# Shaping a minibinder against an exonuclease domain-containing protein

The starting design is an 85-residue helical minibinder that lies against an exonuclease domain-containing protein from Pseudomonadota. The target sequence may cover just one domain.

Target sequence: MPFIIDVEASGFGRGSYPIEVGFARPDGSVFSCLIKPEPDWEHWDESAEQVHGIPRTTLFEEGCCVREVAQKLNEELKGEVVYTDSWGFDSTWLSLLFYHAGLAQLFRLETLSKLLSEKQIAIWGKVKQQVTLDLEIDRHRAGPDARMLQRTFEVTALASS

Starting design: RPTVTPEELEIFGENIVASYETRQELLEKQRAAKEAGDFELAGFYQGAPDSPTRAEILMLGVLFAEATSQGHRLDVELYDRLANQ

Predicted structure:
């Protein structure tokens, strides 16, 4: 199975920053971590908080600093191709994370669509919806969402064979 | 000052090229889907920014300066392409 990564953020738009990162390993196991905001990371979209359920104060209390998070990602993912369903946003938020950590990103971030056949793309949305229901996950949390996307890949690959 | 090894600089350089290619592919597929009137497919290829983000540009500059300080050569043409999207 592919490595899949997902990133939750303070919201969308200028000044947004990552608040949680999670990835699913090829064996289906998941890593996730909240991210302690840097001093100049002040953006906060309350409507986004209603979606992901993480108060900003929780990030300061439970989050890892950007360097610890970036080091962990590099340690586990160095030299790998890691897939995401929201490449434009996730690439932006990961770049911000690594910039503030003072580290180079050592894994390749790719769009999940590169793994998908036309048949898989055609059924992706429906299967993703069903997988979300079957797993009973907290949507919009990085670890569970990464695993949900990985499971959706598995189901669509079997269905299109 | 980021502490990066020459190996890490090479990996980063390759990843920057890959990111440029991925951005161009997403933009092209999205454009093609819109031209075909398939707006659900266009949405599936989610809009990537037309150009590198501020953080990508800043990181590229920092790592270019670090590579220069180590005597490691980066492709200046690649840097110019990415910075001037």
């Amino acid at each position: 199975m592919p490595f899949i990564i997902d990133v939750e953020a303070s919201g969308f738009g200028r000044g947004s920053y990552p608040i949680e990162v999670g990835f699913a390993r090829p064996d289906g196991s998941v890593f996730s971590c909240l991210i302690k905001p840097e001093p100049d990371w002040e953006h906060w979209d309350e409507s986004a908080e209603q979606v992901h359920g993480i108060p900003r104060t929780t990030l300061f209390e439970e989050g890892c600093c950007v360097r610890e998070v970036a080091q962990k990602l590099n340690e586990e993912l160095k030299g790998e191709v890691v897939y995401t369903d929201s490449w434009g946003f996730d690439s932006t938020w990961l770049s911000l994370l690594f910039y503030h950590a003072g580290l180079a990103q050592l894994f390749r971030l790719e769009t999940l669509s590169k793994l998908l056949s036309e048949k898989q793309i055609a059924i992706w949305g429906k299967v993703k919806q069903q997988v979300t229901l079957d797993l009973e996950i907290d949507r919009h949390r990085a670890g569970p969402d990464a695993r949900m996307l990985q499971r959706t890949f598995e189901v669509t690959a079997l269905a299109s064979s | 000052r980021p502490t990066v090894t020459p190996e890490e600089l090479e990996i980063f350089g390759e990843n920057i090229v890959a990111s440029y290619e991925t951005r161009q592919e997403l933009l092209e597929k999205q454009r093609a889907a819109k031209e075909a009137g398939d707006f659900e497919l266009a949405g599936f290829y989610q809009g990537a920014p037309d150009s590198p983000t501020r953080a990508e540009i800043l990181m590229l500059g920092v790592l270019f300066a670090e590579a220069t300080s180590q005597g490691h050569r980066l492709d200046v043409e690649l840097y110019d392409r990415l910075a001037n999207q």

Binder helix 1 runs along target residues A104 to T111 and reaches target W87 and K114. Helix 2 meets target S113, the following loop passes target G88, and helix 3 rests on the target helix bearing T92, S95, L96 and Y99. All structures here are computed rather than measured, as is every verdict on whether a change strengthens, weakens or preserves binding. Each design is built on and compared with the current lead, initially the starting design.

## Helix 1 and the target strand

The first design combines N15E, Y45R and G47N. Binder N15 hydrogen-bonds to the backbone of target Q105 and F107 and leans on R108, while Y45 meets target S113 and G47 grazes target G88. Predicted affinity falls. E15 has only a hydrogen bond to target Q105, R45 shifts to target F12, D85, S86 and F89, and N47 engages target G88 and F89. Glutamate lacks asparagine's hydrogen-bond donor, a plausible cost, though the changes cannot be separated.

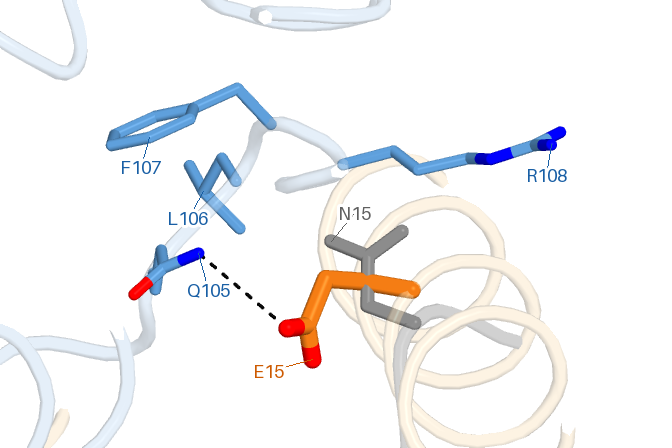
N15E beside target Q105, F107 and R108, with the old side chain gray, the new one orange and target residues blue. Here and below, any dashes link polar atoms that lie close in one sampled model; a bond that most other predictions lack is treated as absent in the text.

Next come G13A, Q24V and D50E, at binder positions with no lasting target contact. Predicted affinity is essentially unchanged, and the starting design stays the current lead. The new side chains also make no lasting contact, which probably explains the tolerance.

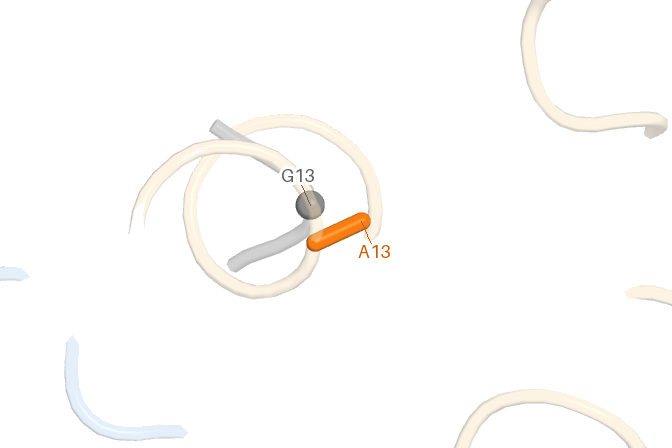
G13A, with no target residue near enough to be drawn.

N15W, A18N and S19V replace the backbone-bonding asparagine, an alanine against target R108 and a serine against target W87. This design is predicted to bind more weakly. W15 engages only target Q105, N18 hydrogen-bonds to target R108 and the L109 backbone, and V19 hardly reaches W87. The added bonds may not make up for the fit of N15 along the target backbone.

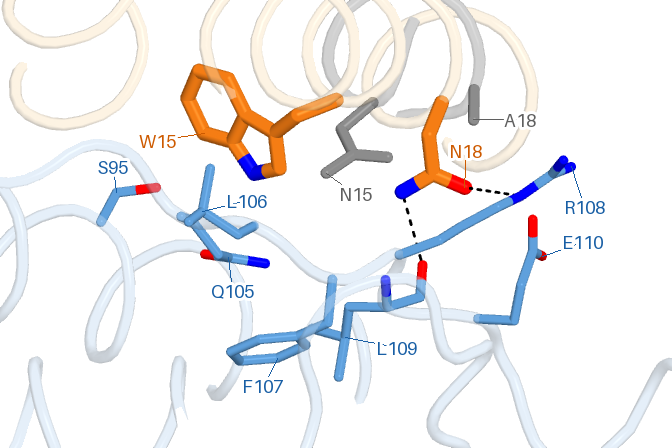
N15W and A18N with target S95 and the stretch from Q105 to E110.

## Helix 3 and the target helix

P52T, A55L and E56Q all lie on helix 3. Binder P52 has no stable partner, A55 sits against target S95 and L96, and E56 touches S95. Predicted affinity rises sharply, and this design becomes the current lead. T52 hydrogen-bonds to target T92, L55 extends its contacts to target Y99, and Q56 hydrogen-bonds to target S95. Leucine probably fills space that alanine leaves open, while the neutral polar groups suit the target's hydroxyls. The credit belongs to the set.

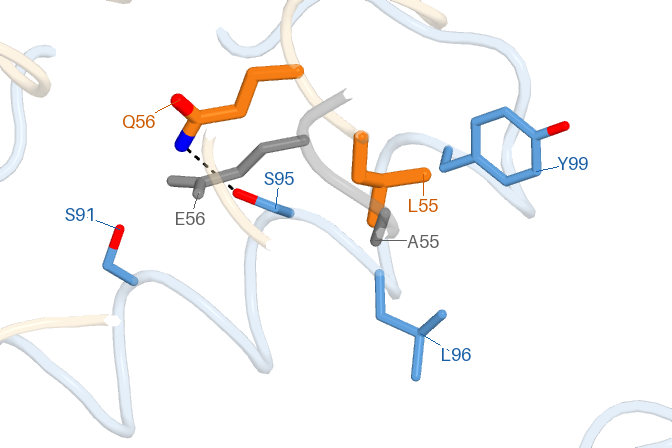
A55L and E56Q facing target S91, S95, L96 and Y99.

The next design carries G47P, L58K and V62R. Binder G47 skims target W87 and G88, L58 rests on target Y99, and V62 makes no consistent contact. It is predicted to bind more tightly, so all three changes join the current lead. R62 lies against target Y99 and hydrogen-bonds to its backbone, K58 keeps the Y99 contact, and P47 only brushes target G88. Arginine's reach is the most visible explanation, although proline may also stiffen the loop.

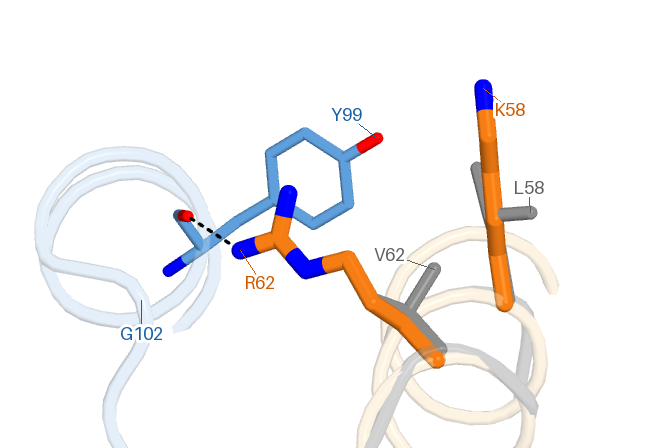
L58K and V62R near target Y99 and G102.

## The N-terminal edge and helix 1

R1W, E7K and Y45K alter an arginine close to the like-charged target R67, a glutamate salt-bridged to target K78, and the tyrosine on target S113. Predicted affinity falls steeply. W1 still touches R67, but K7 loses the salt bridge and K45 scarcely meets S113. Placing a positive charge near target K78 and removing the aromatic ring at binder position 45 could both contribute.

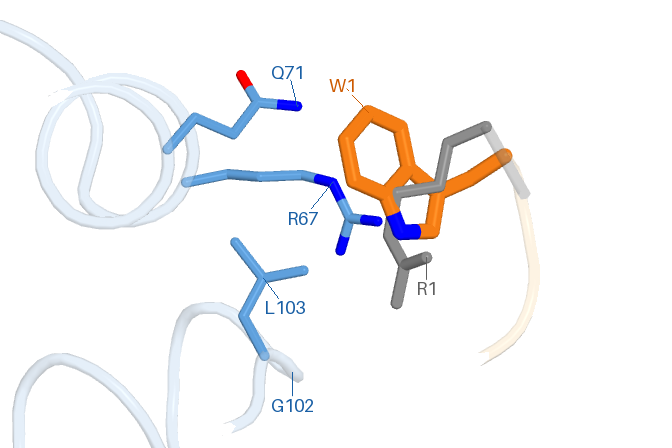
R1W near target R67, Q71, G102 and L103.

With E7D, I11R and A18L, the contacts at stake are the bridge to target K78, the isoleucine on target L106 and the alanine on target R108. Predicted affinity holds about level, and the changes are not carried forward. R11 and L18 keep the same partners. D7 lets go of K78, but binder E8 takes over the bridge, which may compensate. Binder N15 also loses its bond to the target Q105 backbone without evident net cost.

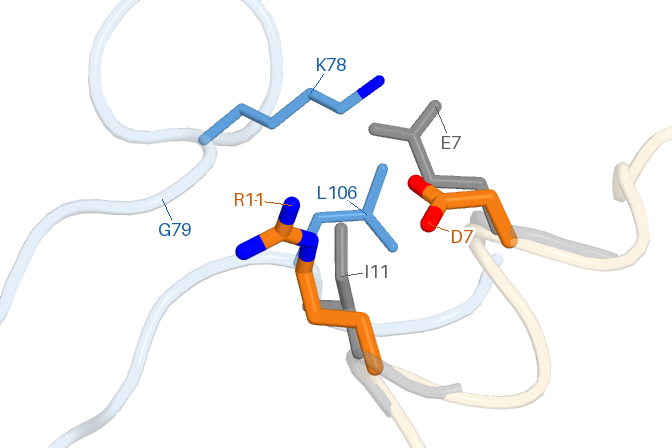
I11R and E7D beside target K78, G79 and L106.

Another design brings together N15S, R23E and P47S. Binder N15 holds the target backbone, R23 lies on target W87, and P47 is just within reach of target G88. It is predicted to bind much more weakly. S15 keeps only the bond to target F107, while E23 and S47 have much the same contacts as before. Binder Q46 loses its backbone bond to G88 and binder Y45 leaves target S113, so a disturbed loop may add to the cost of shortening residue 15.

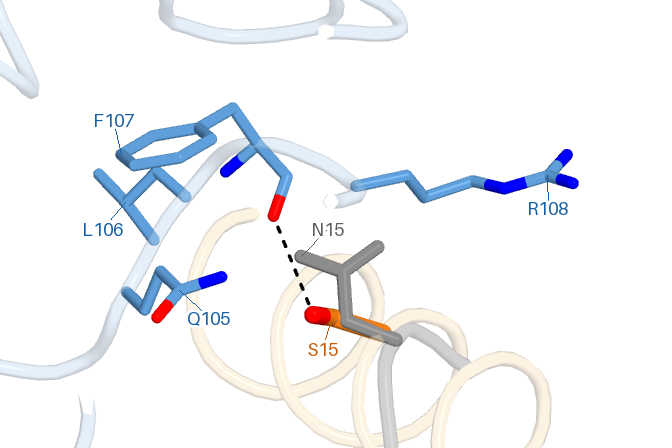
N15S alongside target Q105, L106, F107 and R108.

## The patch around target L96 and Y99

R1P, Y45L and L55E replace the binder residues against target R67, target S113 and the target patch of S95, L96 and Y99, respectively. Predicted affinity falls a long way. P1 and E55 have no stable partners, L45 only grazes S113, and binder T52 and K58 lose packing against the target helix. A carboxylate is probably a poor match for this largely nonpolar patch.

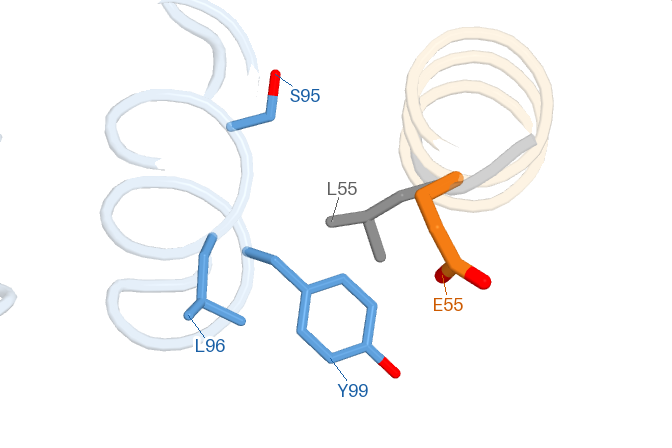
L55E opposite target S95, L96 and Y99.

S19Y, L55I and K58M come next. Binder S19 lightly touches target W87 and S91, L55 covers the same helical patch, and K58 lies along target Y99. The design is predicted to bind far more weakly. Y19 gains fuller contact with W87 and S91, and I55 and M58 keep their partners, so these contacts do not explain the drop. Tyrosine's bulk may displace helix 1, since binder F12 and N15 lose packing against target Q105 and R108. Isoleucine's branching may also fit less well.

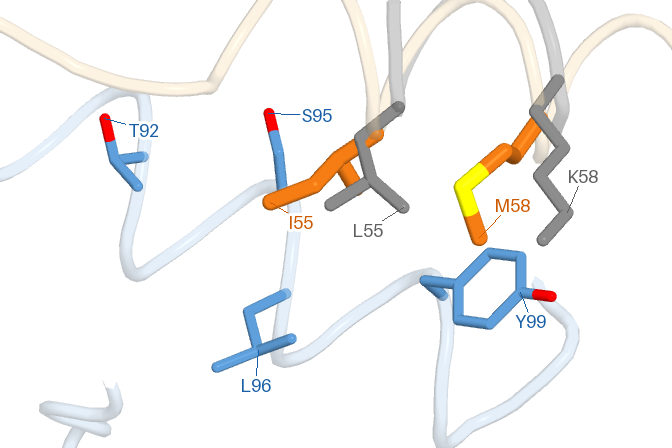
L55I and K58M against target T92, S95, L96 and Y99.

## From target R108 to W87 and I121

N15D, L41H and R62Q change the backbone-bonding asparagine, a leucine that brushes target I121, and the arginine bonded to the target Y99 backbone. Predicted affinity falls. D15 forms a salt bridge with target R108 but gives up the backbone bonds, H41 settles against I121, and Q62 hydrogen-bonds to Y99. Aspartate resembles asparagine in shape but has no side-chain donor, again suggesting that the amide matters.

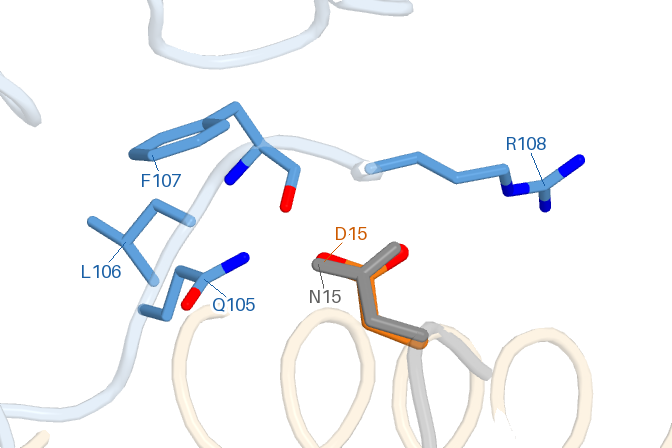
N15D next to target Q105, F107 and R108.

In the design with T22I, L26V and L41Q, the original threonine hydrogen-bonds to target E110 and K114 and shares target W87 with binder L26, while L41 skims target I121. There is a large fall in predicted affinity. I22 touches W87 and E110 without the hydrogen bonds, V26 hardly reaches W87, and Q41 has no lasting partner. Losing the hydroxyl and thinning the cover over the tryptophan are both likely costs.

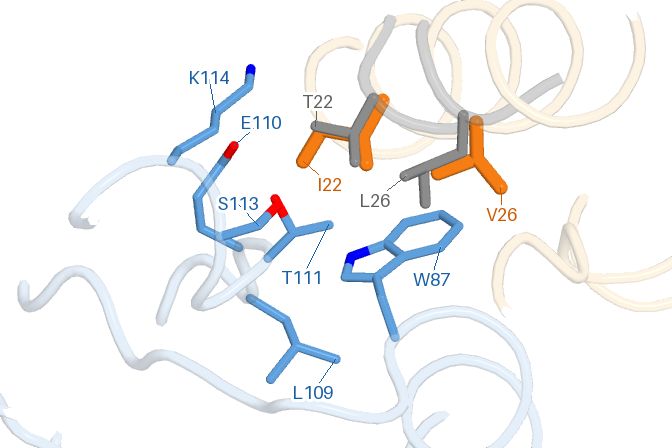
T22I and L26V near target W87, E110, T111 and K114.

## Polar contacts at target K78 and S95

R1D, E7Y and Q56Y replace the arginine near target R67, the bridge to target K78 and the hydrogen bond to target S95. The result is predicted to bind more weakly. D1 finds no partner, and Y7 barely reaches K78, which pairs with binder E8 instead. Y56 lies against S95 but hydrogen-bonds to target Q105. The ring may suit this site less well than glutamine does, though its effect is not isolated.

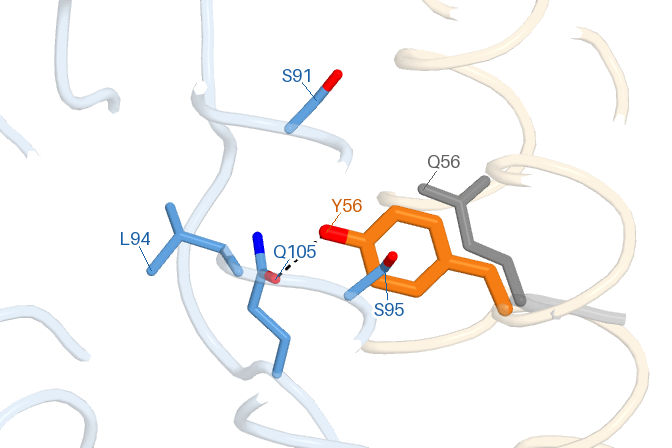
Q56Y among target S91, L94, S95 and Q105.

E8D, L26F and L41R act where the binder rests on target L106, rests on target W87 and brushes target I121. Predicted affinity falls here too. D8 and R41 gain salt bridges to target K78 and E118, respectively, and F26 adds target T111. However, binder T22 loses its hydrogen bonds to target E110 and K114. The larger ring may push T22 out of position, and exposed salt bridges often repay little.

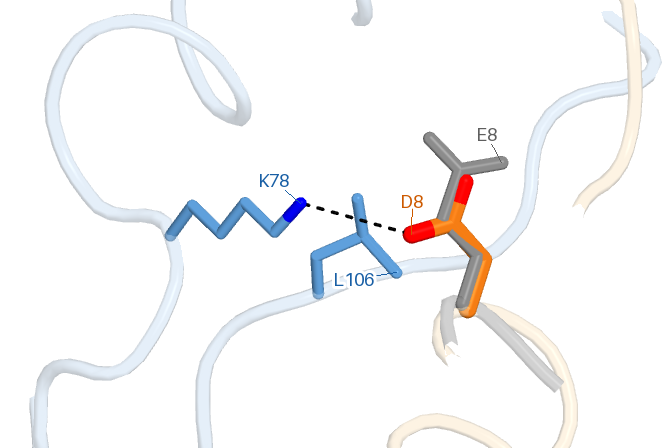
E8D beside target K78 and L106.

## The aromatic contacts and their margins

L26M, Q56N and M59Y change the leucine on target W87, the glutamine bonded to target S95, and a methionine against target Y99, G102 and L103. This design is predicted to bind much more weakly. M26 and N56 keep those contacts, and Y59 adds hydrogen bonds to the backbone of target F98 and L103, so the local contacts offer no clear cause. Binder K58 leaves target Y99 and binder N15 leaves target R108, hinting that the binder shifts to accommodate the changes.

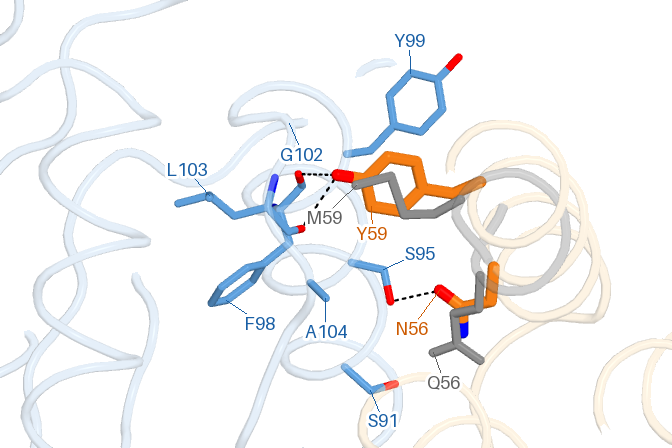
M59Y and Q56N with target S95, F98, Y99, G102 and L103.

R23I, A48T and L63M involve binder residues touching target W87, G88 and A104, respectively. Predicted affinity falls sharply. All three positions keep their partners and T48 adds W87, so the contacts leave the result unexplained. Designs with either glutamate or isoleucine at position 23 fare poorly, which may point to a role for arginine beside the tryptophan ring.

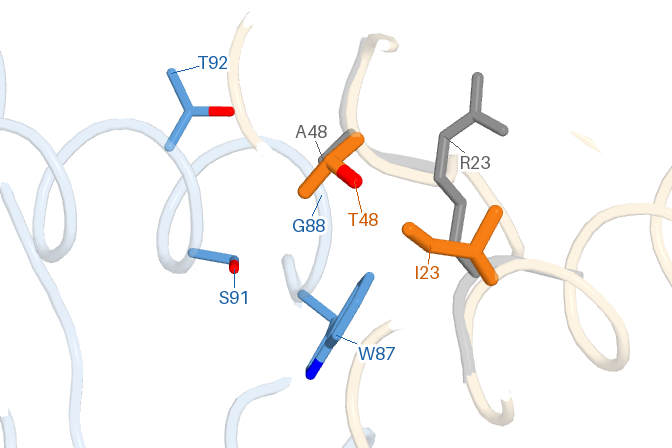
A48T and R23I near target W87, G88, S91 and T92.

R1P, Y45L and T68I replace the arginine by target R67, the tyrosine on target S113 and a threonine with no regular contact. The design is predicted to bind more weakly. None of the new residues holds on to the target, and the lost tyrosine contact is a plausible cause. The earlier design pairing R1P and Y45L with L55E falls further, suggesting that L55E carries its own penalty.

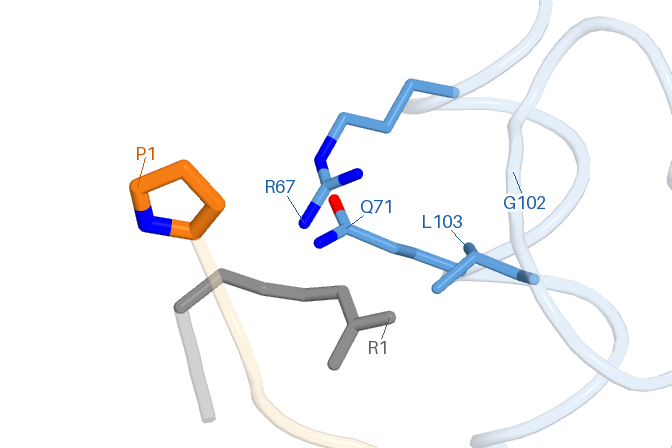
R1P near target R67, Q71, G102 and L103.

## The whole interface

The best design overall carries G47P, P52T, A55L, E56Q, L58K and V62R. It is predicted to bind much more tightly than the starting design, and its interface is modelled with confidence.

Final design: RPTVTPEELEIFGENIVASYETRQELLEKQRAAKEAGDFELAGFYQPAPDSTTRLQIKMLGRLFAEATSQGHRLDVELYDRLANQ

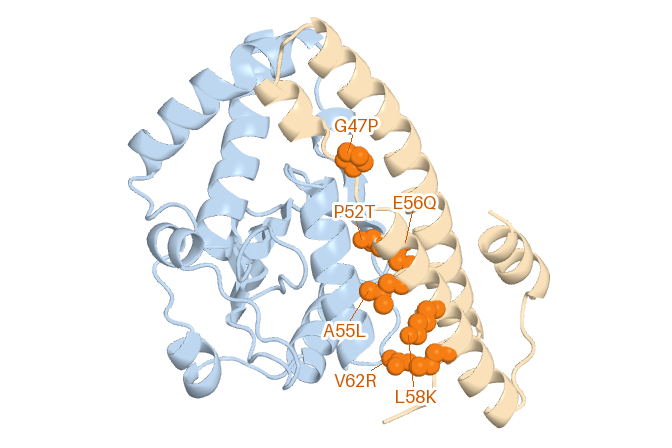
The final complex, with the target pale blue, the binder pale orange and side chains that differ from the start as orange spheres.

The predictions favor a binder whose helix 3 closely follows the target helix from T92 to Y99. That means leucine at binder position 55 for the nonpolar patch, threonine at 52 and glutamine at 56 for the target's hydroxyls, and long side chains such as K58, M59 and R62 around target Y99. On helix 1, they favor asparagine at 15 for the target backbone, threonine at 22 for target E110 and K114, R23 and L26 over target W87, and an acidic residue within reach of target K78. On helix 2, they favor keeping Y45 against target S113.

Because the changes come in groups, each single-position preference is an inference. The predictions argue against a charge at binder position 55, replacing the amide at 15 or the hydroxyl at 22, and adding aromatic bulk at 19, 26, 56 or 59. Binder positions 13, 24 and 50 appear tolerant. Against this target, the predictions favor added contacts that leave the main hydrogen bonds and packing in place.